# Fitting a minibinder to a bacterial MazG-like protein

The binder covers a largely helical surface of a bacterial NTP pyrophosphohydrolase MazG-like domain-containing protein. Aromatic and aliphatic side chains lie toward one end of this surface, and glutamates, a glycine and nearby arginines toward the other.

Target sequence: MRLQTYQHWLVEYYKLRQWYDYTPFIRLNFLTEEVGELAQAVRAYEIGRDRADEPPLSQQTRLAHIQEEIGDVLNNLLILAEKYQLDLAVIMQENQRKLTQRLEGKA

Starting minibinder, 84 residues: GGVSVEEAAEFVRELYRIRHSPERFEVLRRFLEARGVDIQGYRGAPYLQLYSQNFGGWLATGDERYARAAVEYLRRYVEAALAR

Predicted structure:
Amino acid sequence: MRLQTYQHWLVEYYKLRQWYDYTPFIRLNFLTEEVGELAQAVRAYEIGRDRADEPPLSQQTRLAHIQEEIGDVLNNLLILAEKYQLDLAVIMQENQRKLTQRLEGKA
Amino acid sequence: GGVSVEEAAEFVRELYRIRHSPERFEVLRRFLEARGVDIQGYRGAPYLQLYSQNFGGWLATGDERYARAAVEYLRRYVEAALAR
């Protein structure tokens, strides 16, 4: 599935759930919280610090949790970009140009 | 008006308990709406941002100092959002 096709579906899904009309400030607050969830998932995978009152999780389950949280973070970024009418292809192309220029400047 | 320390703490614990559910954001919105606060408004927005930063820190680390700060910023957000 192409990223733009996913973003289009996502925007429609968020509209159906009445999640799309949150302001960019609120969307950013939600993104911050999802980054916290991702950080916890990464720590659990890398260090294995489970709470004593929960069963141990397999490494495969912990990796699946990271995948899920990356998706949640990505969704918030995709919605935020849409709220500002920013084209993700343009965002990625400009960033690639910037990084390429820095590498060539070192050479 | 506003929200007591005890009420805010109980609610923030509920949000933490359901932290993996995307529904928790709707739960937060309805909690605020029941108290006359429009989450879409900008009154008190810096306090809501600080709330989210500390709740996120609690999620990331498990450190209770973040939980306590999140509770206090939620209370201050409600106060600021209802002020004129």

All structures and outcomes here are predictions, with no affinity measurements behind them. Each design makes substitutions in the parent sequence, the best binder so far, and is compared with it.

## Design 1

Q: What follows from changing glutamine 40 to aspartate, tyrosine 42 to serine and serine 52 to tyrosine? Gln40 hydrogen-bonds to the target backbone at Asp21 and Thr23, Tyr42 rests against target Thr23 and Phe25, and Ser52 meets target Asn29 and Glu33.

A: Predicted affinity decreases sharply, and no reliable complex emerges. Lost loop contacts or crowding at position 52 could be responsible.

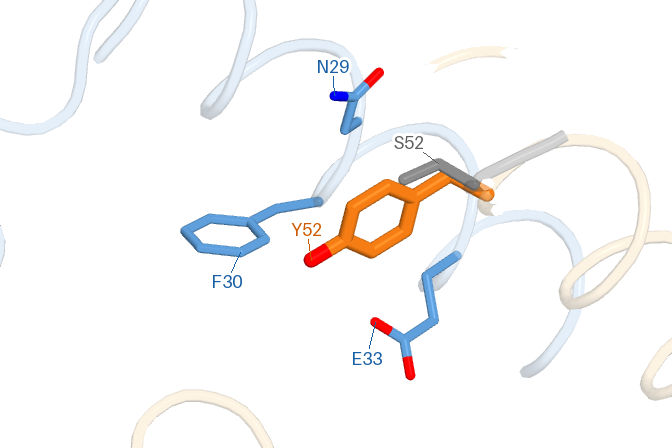
Serine 52 to tyrosine, with the old side chain gray, the new one orange, and target Asn29, Phe30 and Glu33 blue. Dashes in these pictures mark polar contacts in a single prediction; some don't hold up in repeat predictions, and the text doesn't count them.

## Design 2

Q: How does the binder fare with tyrosine 42 to proline, serine 52 to alanine and leucine 59 to isoleucine? Tyr42 touches target Phe25, Ser52 hydrogen-bonds to target Glu33, and Leu59 covers target Glu33, Gly36 and Glu37.

A: It comes out behind in the prediction, with its placement uncertain. Removing the ring and the serine hydroxyl may cost contacts, and isoleucine may suit the third helix less well.

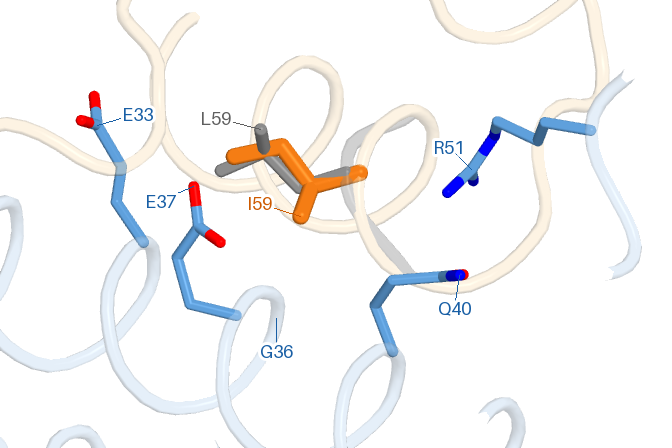
Leucine 59 to isoleucine near target Glu33, Gly36 and Glu37.

## Design 3

Q: Binder Arg24 forms a salt bridge with target Glu33, Glu26 hydrogen-bonds to target Trp19, and Gln53 grazes target Thr32. What about arginine 24 to methionine, glutamate 26 to proline and glutamine 53 to isoleucine?

A: The combination is predicted to be strongly deleterious and cannot be placed dependably. Methionine cannot keep the salt bridge, and proline may distort the second helix.

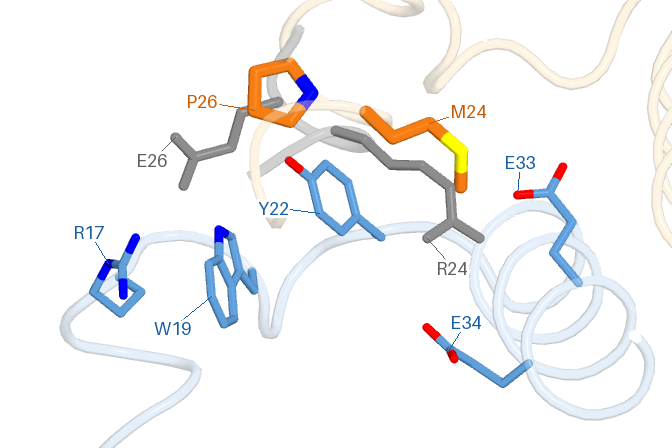
Glutamate 26 to proline and arginine 24 to methionine, with target Trp19, Tyr22 and Glu33.

## Design 4

Q: What is the effect of phenylalanine 11 to leucine with proline 22 to glutamine? Phe11 has no lasting target contact, while Pro22 lies against target Trp19.

A: The pair is predicted to be about neutral, so the parent sequence stays. Gln22 touches target Trp19 and Phe30. New hydrogen bonds elsewhere may offset losses that include the salt bridge from binder Glu23 to target Arg17.

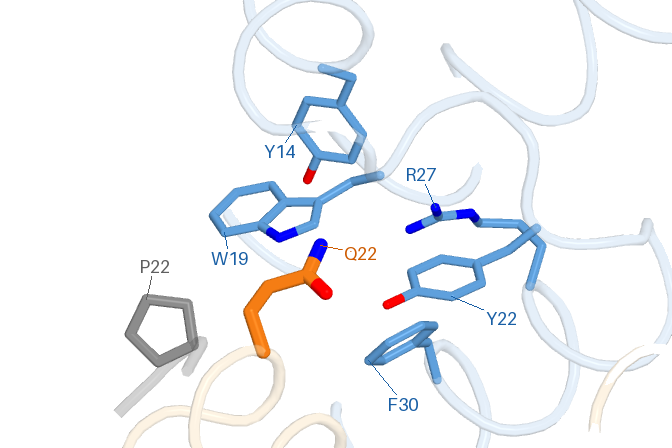
Proline 22 to glutamine beside target Trp19, Tyr22 and Phe30.

## Design 5

Q: In the binder's second helix, Phe25 meets target Phe30 and Arg29 meets target Tyr22. What comes of phenylalanine 25 to proline and arginine 29 to glutamate?

A: The modelled interface deteriorates severely, leaving no trustworthy arrangement. Proline removes an aromatic contact and probably disrupts the helix, though the charge reversal may contribute.

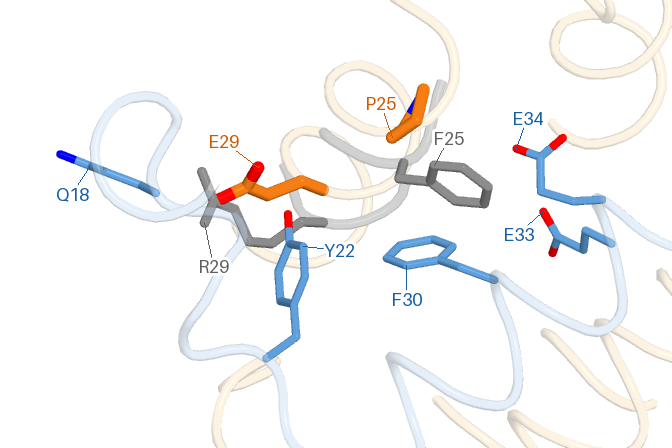
Phenylalanine 25 to proline and arginine 29 to glutamate near target Tyr22 and Phe30.

## Design 6

Q: What happens with alanine 60 to isoleucine and threonine 61 to valine? Ala60 sits against target Gly36 and its backbone hydrogen-bonds to target Arg43, which binder Thr61 only brushes.

A: This design falls far behind in the prediction, and its contacts are unresolved. A glycine lets a neighbouring helix approach closely, so there may be no room for isoleucine.

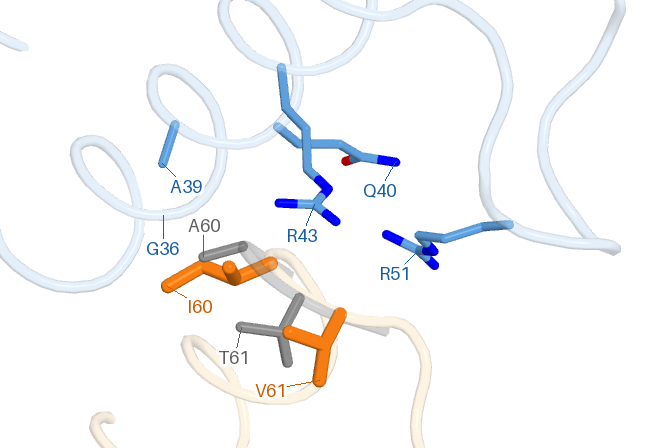
Alanine 60 to isoleucine and threonine 61 to valine, with target Gly36 and Arg43.

## Design 7

Q: Binder Glu23 pairs with target Arg17, and Gln49 lightly touches target Asn29. How do glutamate 23 to aspartate and glutamine 49 to methionine perform?

A: They are predicted to be very harmful, with no clear binding mode. The shorter aspartate might miss the arginine, but design 4 lost that bridge at no net cost, so the contacts leave this result unexplained.

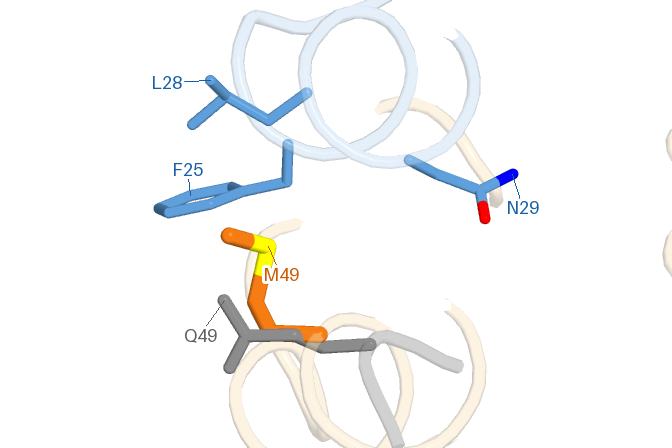
Glutamine 49 to methionine near target Phe25, Leu28 and Asn29.

## Design 8

Q: What results from tyrosine 42 to phenylalanine, phenylalanine 55 to leucine and leucine 59 to glutamate? Tyr42 contacts target Thr23 and Phe25, while Phe55 and Leu59 both lie over target Glu33.

A: Predicted affinity drops steeply, and the binder's position is unreliable. One plausible cause is repulsion between the new Glu59 and target Glu33 and Glu37.

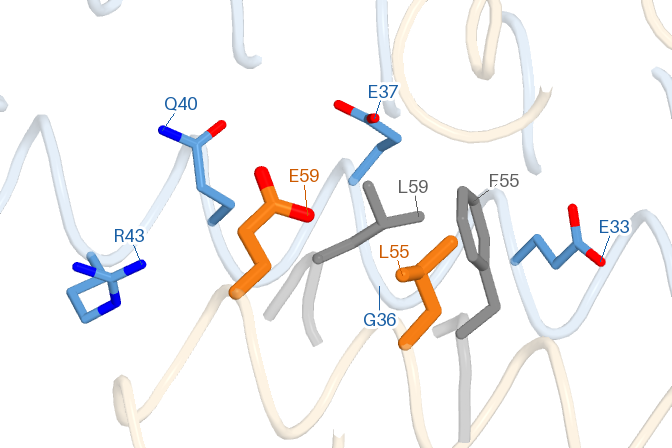
Leucine 59 to glutamate and phenylalanine 55 to leucine, overlaid on the parent's pose near target Glu33, Gly36 and Glu37.

## Design 9

Q: Binder Glu23 bridges to target Arg17, and Tyr51 just reaches target Glu33. Where do glutamate 23 to glutamine and tyrosine 51 to glutamate leave the design?

A: It lands far behind in the prediction, without a credible complex. Glu51 may be repelled by the acidic target helix, or the binder's fold may need the tyrosine ring.

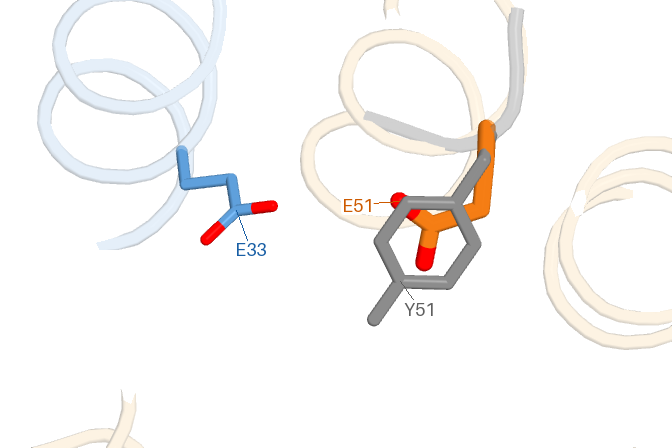
Tyrosine 51 to glutamate beside target Glu33.

## Design 10

Q: What about glutamine 49 to methionine with tyrosine 51 to histidine? The old residues make only glancing contact with target Asn29 and Glu33, respectively.

A: The pair is predicted to be deleterious, and the docking is uncertain. Such slight contacts explain little, although altered packing within the binder is possible.

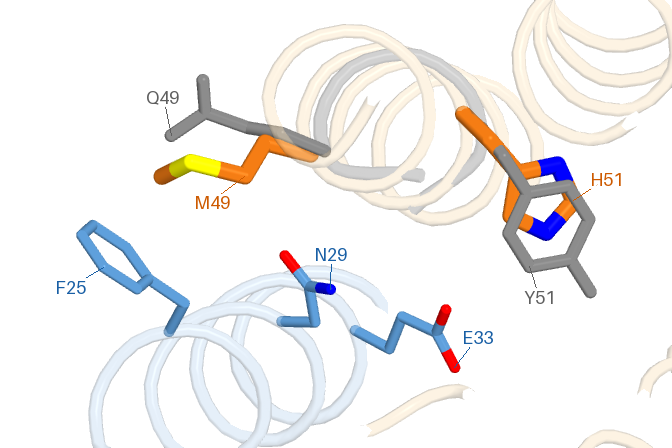
Glutamine 49 to methionine and tyrosine 51 to histidine, with target Phe25, Asn29 and Glu33.

## Design 11

Q: Binder Pro22 rests on target Trp19, while Gln49 and Gln53 skim target Asn29 and Thr32. What follows from proline 22 to glutamine, glutamine 49 to glutamate and glutamine 53 to leucine?

A: Predicted affinity increases greatly, and this becomes the parent sequence. Gln22 keeps the contact with target Trp19 and hydrogen-bonds to target Tyr22, Glu49 lies against target Phe25, and Leu53 meets target Thr32. Elsewhere, binder Tyr16 and Arg19 gain contacts with target Arg51, and the binder's Glu23 salt bridge disappears. Since Gln22 was part of a neutral pair earlier, closer packing along the third helix may matter, but no substitution is isolated.

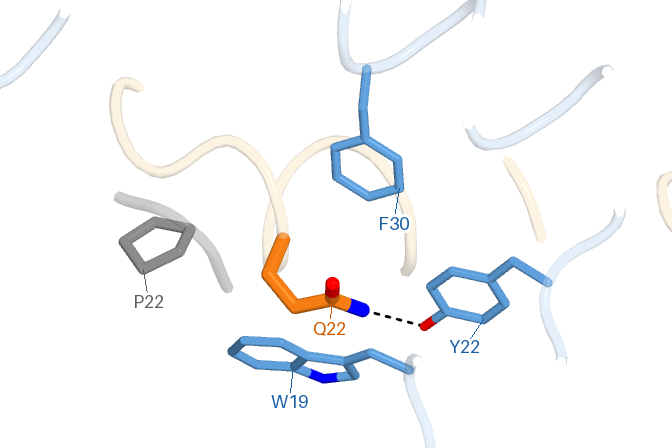
Proline 22 to glutamine among target Trp19, Tyr22 and Phe30.

## Design 12

Q: How does the binder respond to tyrosine 16 to threonine and alanine 60 to tyrosine? Tyr16 lies against target Arg51 and makes a backbone hydrogen bond to it, and Ala60 faces target Gly36.

A: The substitutions are predicted to be highly deleterious, with no dependable placement. As in design 6, bulk at position 60 may push the helices apart, though losing the Tyr16 ring could also count.

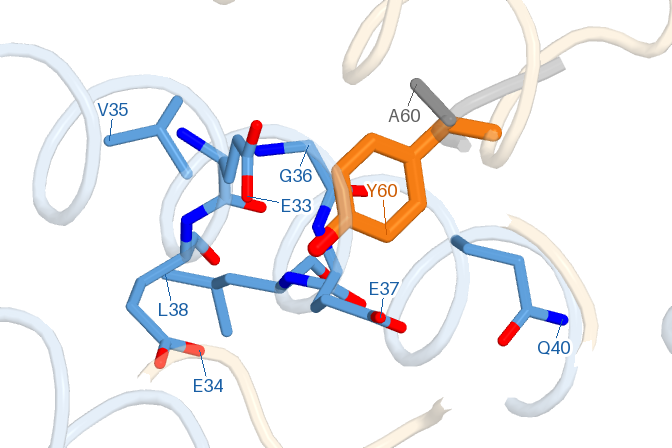
Alanine 60 to tyrosine, overlaid on the parent's pose near target Gly36, Glu37 and Gln40.

## Design 13

Q: Neither Arg29 nor Trp58 of the parent sequence touches the target consistently. What do arginine 29 to lysine and tryptophan 58 to tyrosine do?

A: They are predicted to be beneficial, and both are carried forward. Neither new residue makes steady contact, but binder Tyr42 regains target Thr23 and Phe25, Ala45 gains target Phe25, and Leu53 loses target Thr32. The benefit is probably indirect, perhaps through a shift in how the binder sits.

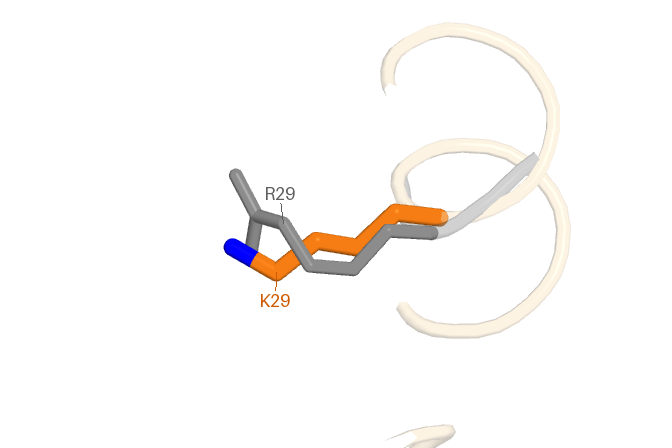
Arginine 29 to lysine, with no target residue near enough to draw.

## Design 14

Q: What comes of glutamine 22 to proline and glutamine 40 to asparagine? Gln22 engages target Trp19 and Tyr22. Binder Gln40 rests on target Tyr22 and Ile26 and hydrogen-bonds to the backbone of target Thr23.

A: The modelled interface deteriorates greatly. Pro22 holds no steady contact, and Asn40 only grazes target Asp21, Tyr22 and Thr23. Asparagine is probably too short to span the gap, and both substitutions may loosen the hold around target Tyr22.

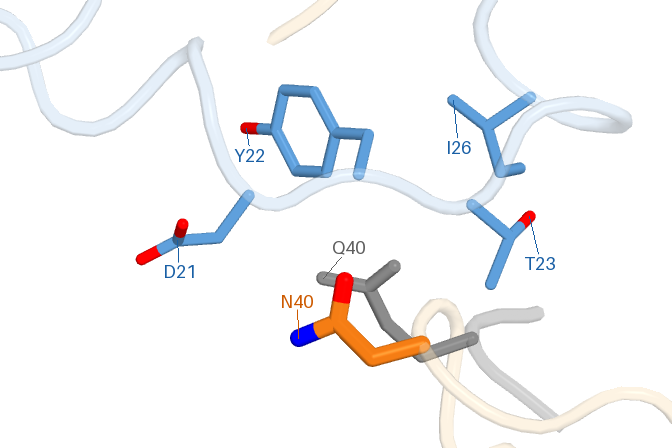
Glutamine 40 to asparagine near target Asp21, Tyr22, Thr23 and Ile26.

## Design 15

Q: Binder Glu14 has no regular target partner, and Ala45, in a loop, touches target Phe25. How do glutamate 14 to arginine and alanine 45 to leucine fare?

A: The design comes out ahead in the prediction and becomes the parent sequence. Neither new side chain keeps in touch with the target, so the contacts do not explain the gain.

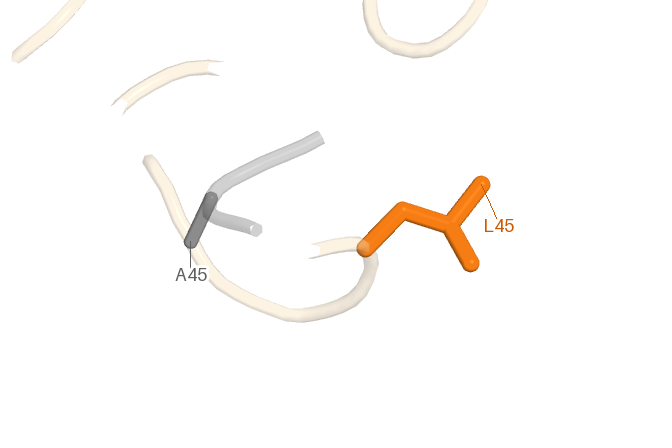
Alanine 45 to leucine, with the old binder overlaid on the new pose and no target residue close enough to show.

## Design 16

Q: What happens with serine 21 to arginine, phenylalanine 25 to tyrosine and serine 52 to aspartate? Ser21 hydrogen-bonds to target Glu34, binder Phe25 nestles among target Tyr22, Ile26 and Phe30, and Ser52 hydrogen-bonds to target Asn29.

A: A large decrease in affinity is predicted, and no convincing complex forms. Arginine may crowd its site, tyrosine may bury a hydroxyl among nonpolar groups, and aspartate may repel target Glu33.

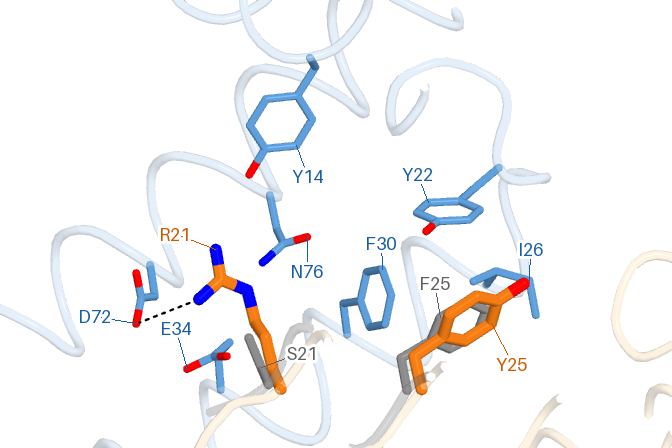
Serine 21 to arginine and phenylalanine 25 to tyrosine, with target Tyr22, Ile26, Phe30 and Glu34.

## Design 17

Q: Binder Tyr42 leans on target Phe25, and Leu59 spans target Glu33, Gly36 and Glu37. What is the effect of tyrosine 42 to tryptophan and leucine 59 to asparagine?

A: Together they are predicted to be very harmful. Trp42 still meets target Phe25, while Asn59 trades packing for a hydrogen bond to target Glu37 and a backbone hydrogen bond to target Arg43. Binder Arg19 loses its salt bridge with target Glu37. Polar contacts may be a poor replacement for leucine's fit, although tryptophan could share the blame.

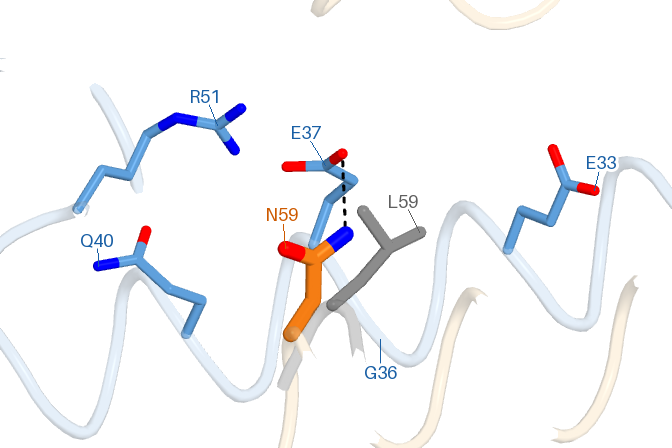
Leucine 59 to asparagine near target Glu33, Gly36 and Glu37.

## What this target wants from a binder

Design 15 is the best overall, far ahead of the start in the prediction. It carries Arg14, Gln22, Lys29, Leu45, Glu49, Leu53 and Tyr58, and its interface is modelled with confidence.

Final sequence: GGVSVEEAAEFVRRLYRIRHSQERFEVLKRFLEARGVDIQGYRGLPYLELYSLNFGGYLATGDERYARAAVEYLRRYVEAALAR

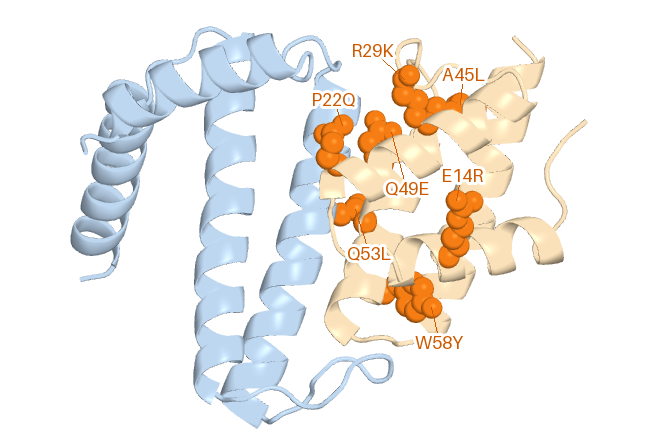
The final complex, with the target pale blue, the binder pale orange and the substituted side chains as orange spheres.

The predictions favor covering the target's aromatic patch with rings and long polar side chains. Binder Phe25 fits among target Tyr22, Ile26 and Phe30, flanked by binder Gln22, Glu26, Ile39 and Gln40. Binder Tyr42 and Glu49 cover target Phe25.

Along the acidic stretch, they favor positive charges, small hydroxyl groups and close nonpolar packing. Binder Arg19 pairs with target Glu37 and Glu54, and Arg24 with target Glu33 and Glu37. Binder Ser21 and Ser52 hydrogen-bond to target Glu34 and Asn29, respectively. Binder Phe55, Leu59 and the small Ala60 fit the surface around target Glu33 and Gly36, while binder Tyr16 holds target Arg51.

Because substitutions came in groups, the cautions are inferences. In the binder, the predictions disfavor proline at 25 or 26, bulk at 21, 52 or 60, shorter side chains at 40, acids at 51, 52 or 59, and a polar replacement for Leu59. They also favor exploring positions with little or no target contact, since every design that advanced included such substitutions.